Q: A tyrosine stands among the nonpolar side chains of a helix in our target, a LuxR family transcriptional regulator from Bacillales. What do the predictions say about fitting a minibinder against that surface?

The target sequence is MADGADQMSMTIHVGGMSRMEAIPHARPLSPREKEVALLIARGYKDEEISKALYISRRRVGEIVCTIKEKWHVRSRVEIGVMVYHLGWLVFNEVRAE

The starting binder is MSEEEEEEEEEELSEETYKRMEEEGISAIKLFVDLSGERFVNYEKLLKVMEEQIEINLDDPAERKVMKRVVRKNAKKYLEKFLSSQ

A: The binder's second and third helices lie across that tyrosine, Y84, and its neighbors. All structures and binding changes here are computed by a model, not measured.

Q: What does the first round, A28R, do?

A: Binder A28, in the second helix, grazes target V77 and E78. The replacement is predicted to be severely damaging, leaving no reliable binding arrangement. Arginine probably lacks room, even with an acid nearby.

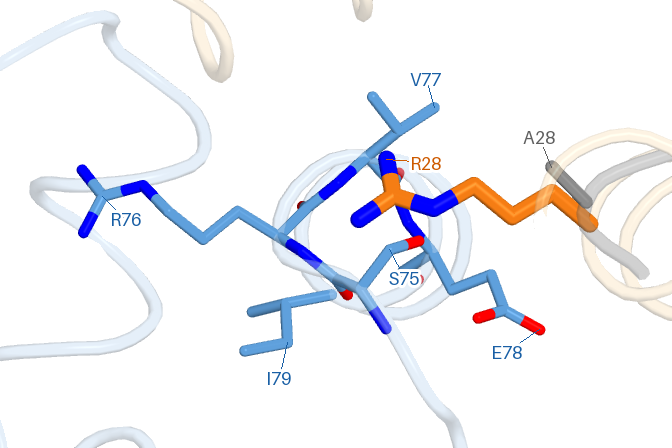
A28R overlaid on the earlier pose near target V77 and E78, with the old side chain gray, the new one orange and target residues blue. Throughout, dashed lines are the polar contacts of just the one model drawn; the text goes by what most predictions agree on, which may be fewer bonds.

Q: And E38F+I54Y?

A: Binder loop residue E38 has no lasting contact, while I54, in the third helix, rests against target V77. The pair is expected to reduce affinity, and the placement becomes uncertain. Either ring could be responsible.

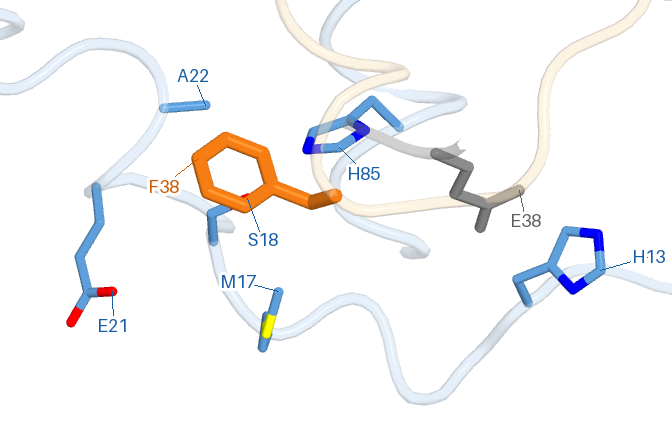
E38F overlaid on the earlier pose near target H13, M17 and H85.

Q: What about A28E?

A: This again replaces the alanine brushing target V77 and E78. It scores below the baseline, without a dependable pose. Since both charges lose, size may be the problem.

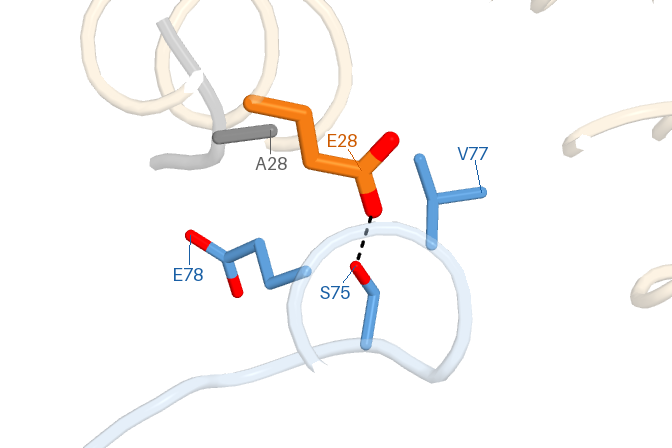
A28E with target S75, V77 and E78.

Q: How does M50L fare?

A: Binder M50, in the third helix, leans on target V81. Leucine is expected to enhance affinity and becomes the baseline. It only skims V81, but the pose shifts: binder K45 reaches target Y84, while binder E23 loses its salt bridge to target R74. The shorter side chain may let the helices settle differently.

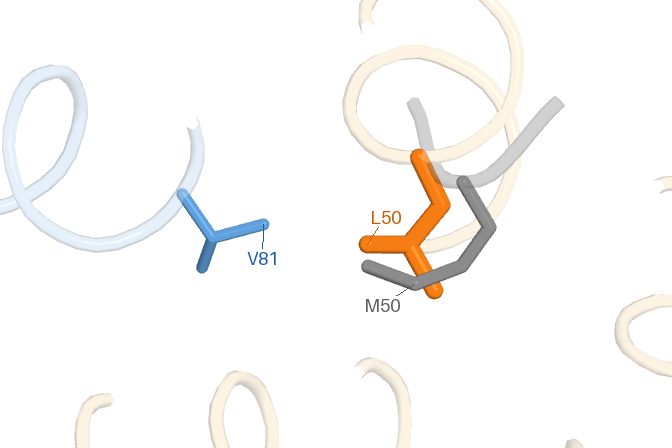
M50L beside target V81.

Q: What happens with D59H?

A: Binder D59, in a loop, forms a salt bridge with target K45. Histidine is predicted to be tolerated, with no real change, so the baseline stays. It still touches the lysine, suggesting the charge pair is dispensable.

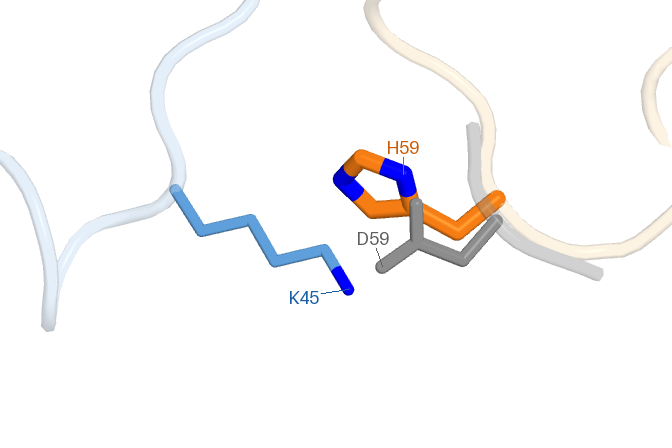
D59H beside target K45.

Q: And L35F+I54W+N57V?

A: Binder L35 contacts target I23, M82 and H85, and I54 meets V77. Binder N57 lies against target R76 and hydrogen-bonds to the I40 backbone. The predicted effect is strongly negative, and no trustworthy pose emerges. Larger rings may crowd the interface, but no single replacement can be blamed.

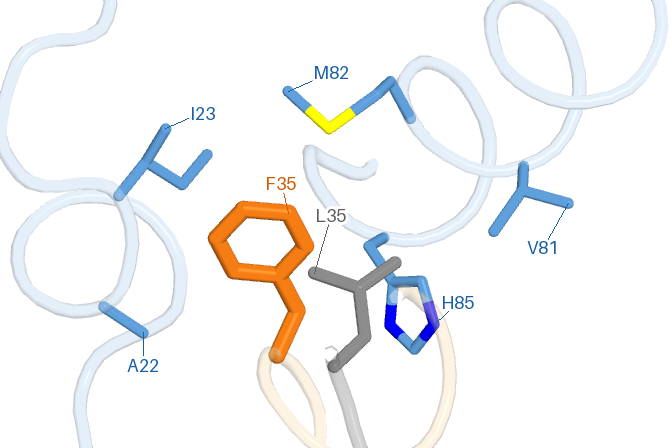
L35F with target I23, V81, M82 and H85.

Q: What about E52Y+Q53F?

A: In the third helix, E52 touches target V94, while Q53 contacts V77 and G80 and hydrogen-bonds to the A41 backbone. The pair is predicted to be advantageous and is carried forward. Y52 meets target F91, and F53 nestles among A41, V77, G80, V81 and Y84. Covering this nonpolar patch plausibly outweighs the lost backbone bonds from binder positions 53 and 57, and binder K45's lost contact with Y84. The two rings share the credit.

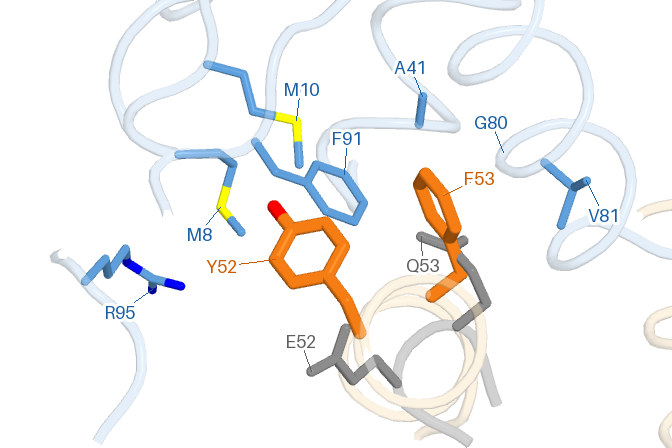
E52Y+Q53F with target M10, A41, G80, V81 and F91.

Q: How about V49M?

A: Binder V49 sits against target Y84 and F91. Methionine scores below the baseline. It keeps the same partners, so contacts do not explain the drop; compact valine may simply fit better.

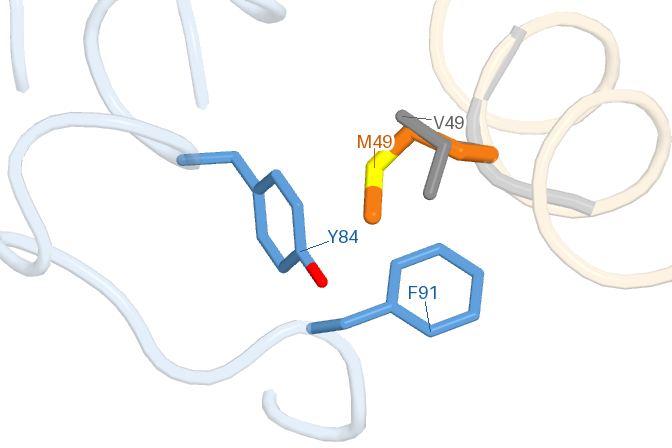
V49M beside target Y84 and F91.

Q: And F32E?

A: Binder F32, in the second helix, covers target V81 and H85. Glutamate is expected to reduce affinity sharply, and the complex has no convincing arrangement. Trading a broad nonpolar surface for a charge against valine is the likely cost.

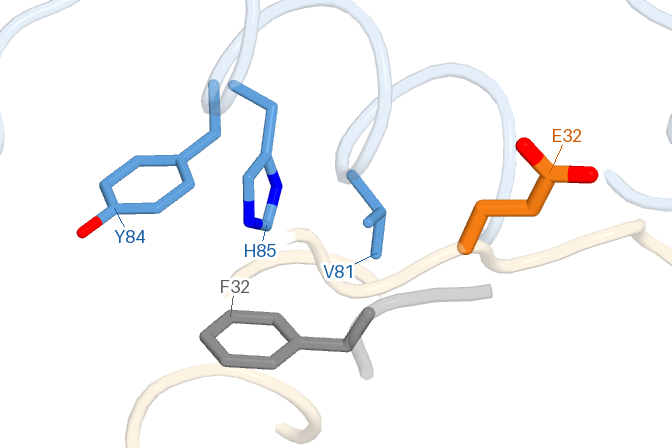
F32E overlaid on the earlier pose near target V81, Y84 and H85.

Q: What does I54R do?

A: It replaces the isoleucine against target V77, this time alone. The variant scores far below the baseline and cannot be placed reliably. Together with the earlier aromatic variants, this suggests the spot suits a modest aliphatic side chain.

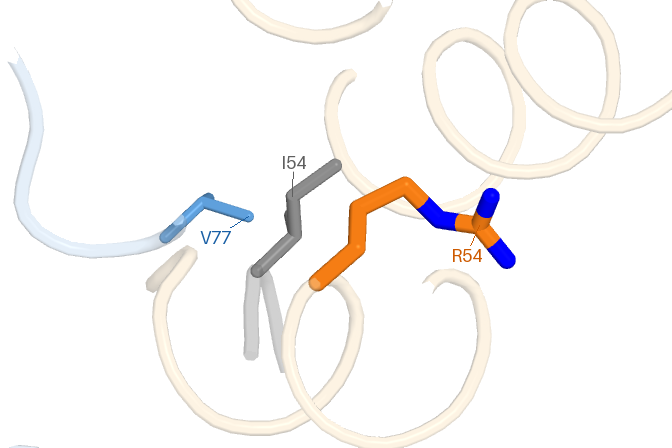
I54R beside target V77.

Q: What about N57G?

A: Binder N57 now just lies against target R76. The predicted effect is positive, and glycine joins the baseline. It hardly reaches R76, but binder I56 gains contact with target A41. Removing the side chain may let the end of the helix sit closer.

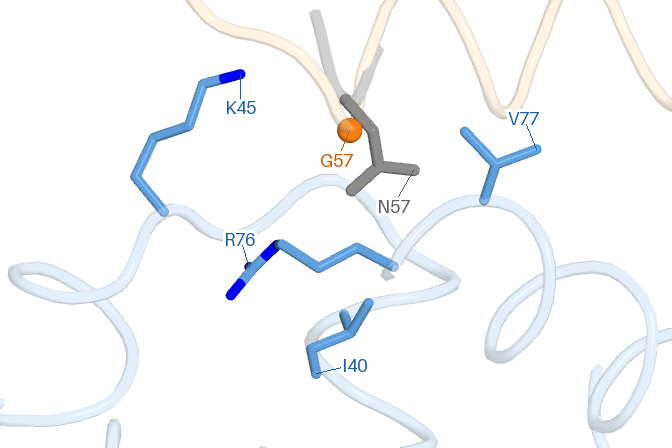
N57G with target I40, K45, R76 and V77.

Q: And S36N+I54E+I56A?

A: Binder S36 hydrogen-bonds to target H85, and I54 touches V77. I56 contacts target A41 and G43, with a backbone hydrogen bond to K45. The set is predicted to be highly damaging, with no credible pose. A charge against V77 is a suspect, though the effects cannot be separated.

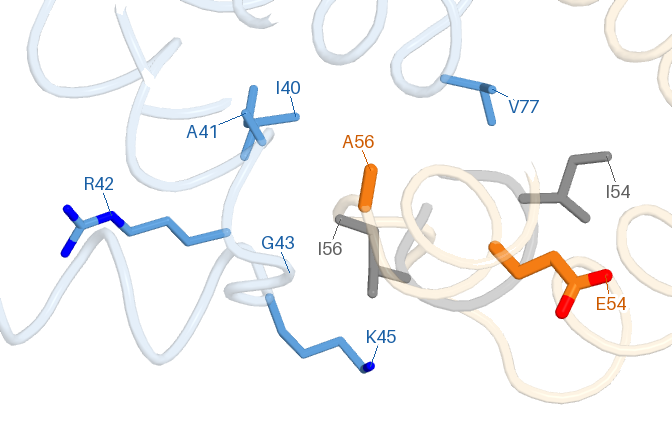
I54E+I56A with target A41, G43, K45 and V77.

Q: How does V33L+E55N+I56K fare?

A: Binder V33 and E55 make no persistent target contact, while I56 has those same contacts with A41, G43 and K45. The combination scores above the baseline and replaces it. The pose shifts, K56 lies along target R42 and G43, and L33 and N55 remain out of contact. Lysine beside arginine is no obvious gain, so the cause is unclear.

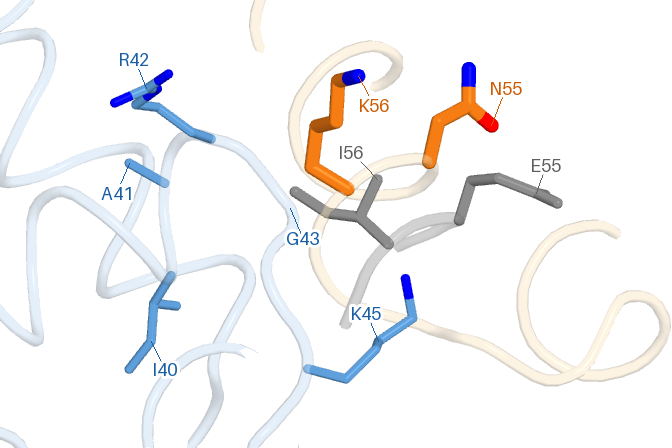
E55N+I56K with target A41, R42, G43 and K45.

Q: What about E23D?

A: Binder E23, in the second helix, no longer holds any target residue. The predicted effect is neutral, and the baseline stands. Aspartate forms a salt bridge with target R74, but such pairs probably earn little when water competes for them.

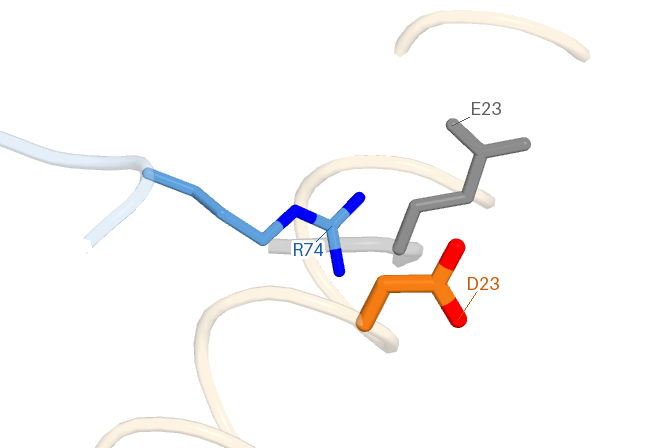
E23D beside target R74.

Q: And L35H+V49D+K56D?

A: Binder L35 meets target I23, M82 and H85, V49 meets Y84 and F91, and K56 meets R42 and G43. Together the replacements are expected to reduce affinity greatly. In a shifted pose, H35 loses I23, D49 loses both aromatic partners, D56 keeps only G43, and binder F53 leaves A41. Reduced nonpolar coverage is a likely cause, though no replacement is isolated.

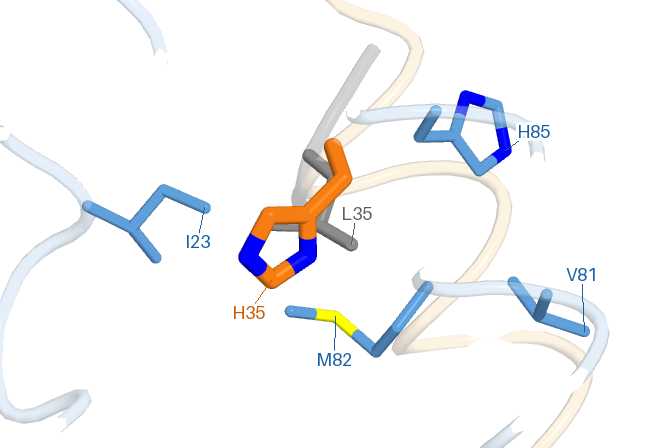
L35H with target I23, V81, M82 and H85.

Q: What does E44D do?

A: Binder E44, in the third helix, sits near the similarly charged target D6. Aspartate is predicted to be tolerated, scoring about level, and is not kept. It withdraws from D6, so that repulsion seems to matter little.

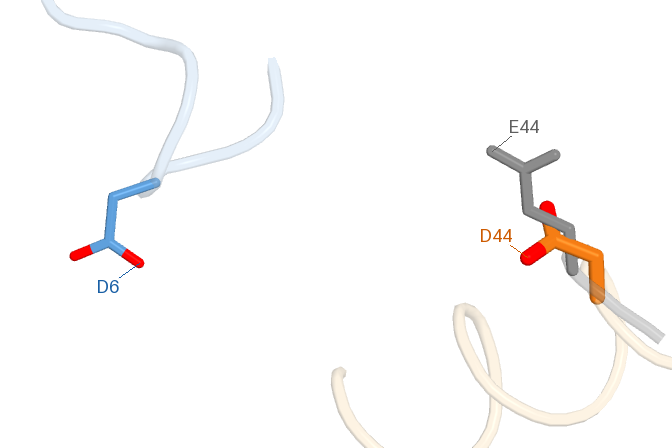
E44D near target D6.

Q: Which design comes out best overall?

A: The one carrying V33L+M50L+E52Y+Q53F+E55N+I56K+N57G. It scores far above the start, with a confidently predicted interface.

Its sequence is MSEEEEEEEEEELSEETYKRMEEEGISAIKLFLDLSGERFVNYEKLLKVLEYFINKGLDDPAERKVMKRVVRKNAKKYLEKFLSSQ

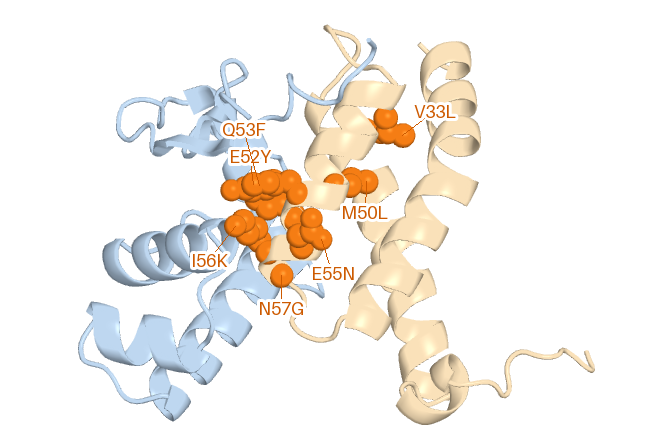
The final complex, with the target pale blue, the binder pale orange and side chains that differ from the start as orange spheres.

Q: What does this target want from a binder?

A: The predictions favor nonpolar coverage of target V77, V81, M82, Y84, H85 and F91. On the binder's second helix, that means leucines at 31 and 35 and phenylalanine at 32, with S27 and S36 hydrogen-bonding to target E78 and H85. On the third, it means valine at 49, leucine at 50, isoleucine at 54 and the aromatic pair Y52 and F53. Small residues are favored at 28 and 57.

The predictions argue against charges at binder positions 28, 32 and 54, methionine at 49 and, less certainly, large rings at 54 or polar residues at 35 and 49. Adjusting charge contacts at 23, 44 and 59 makes little predicted difference.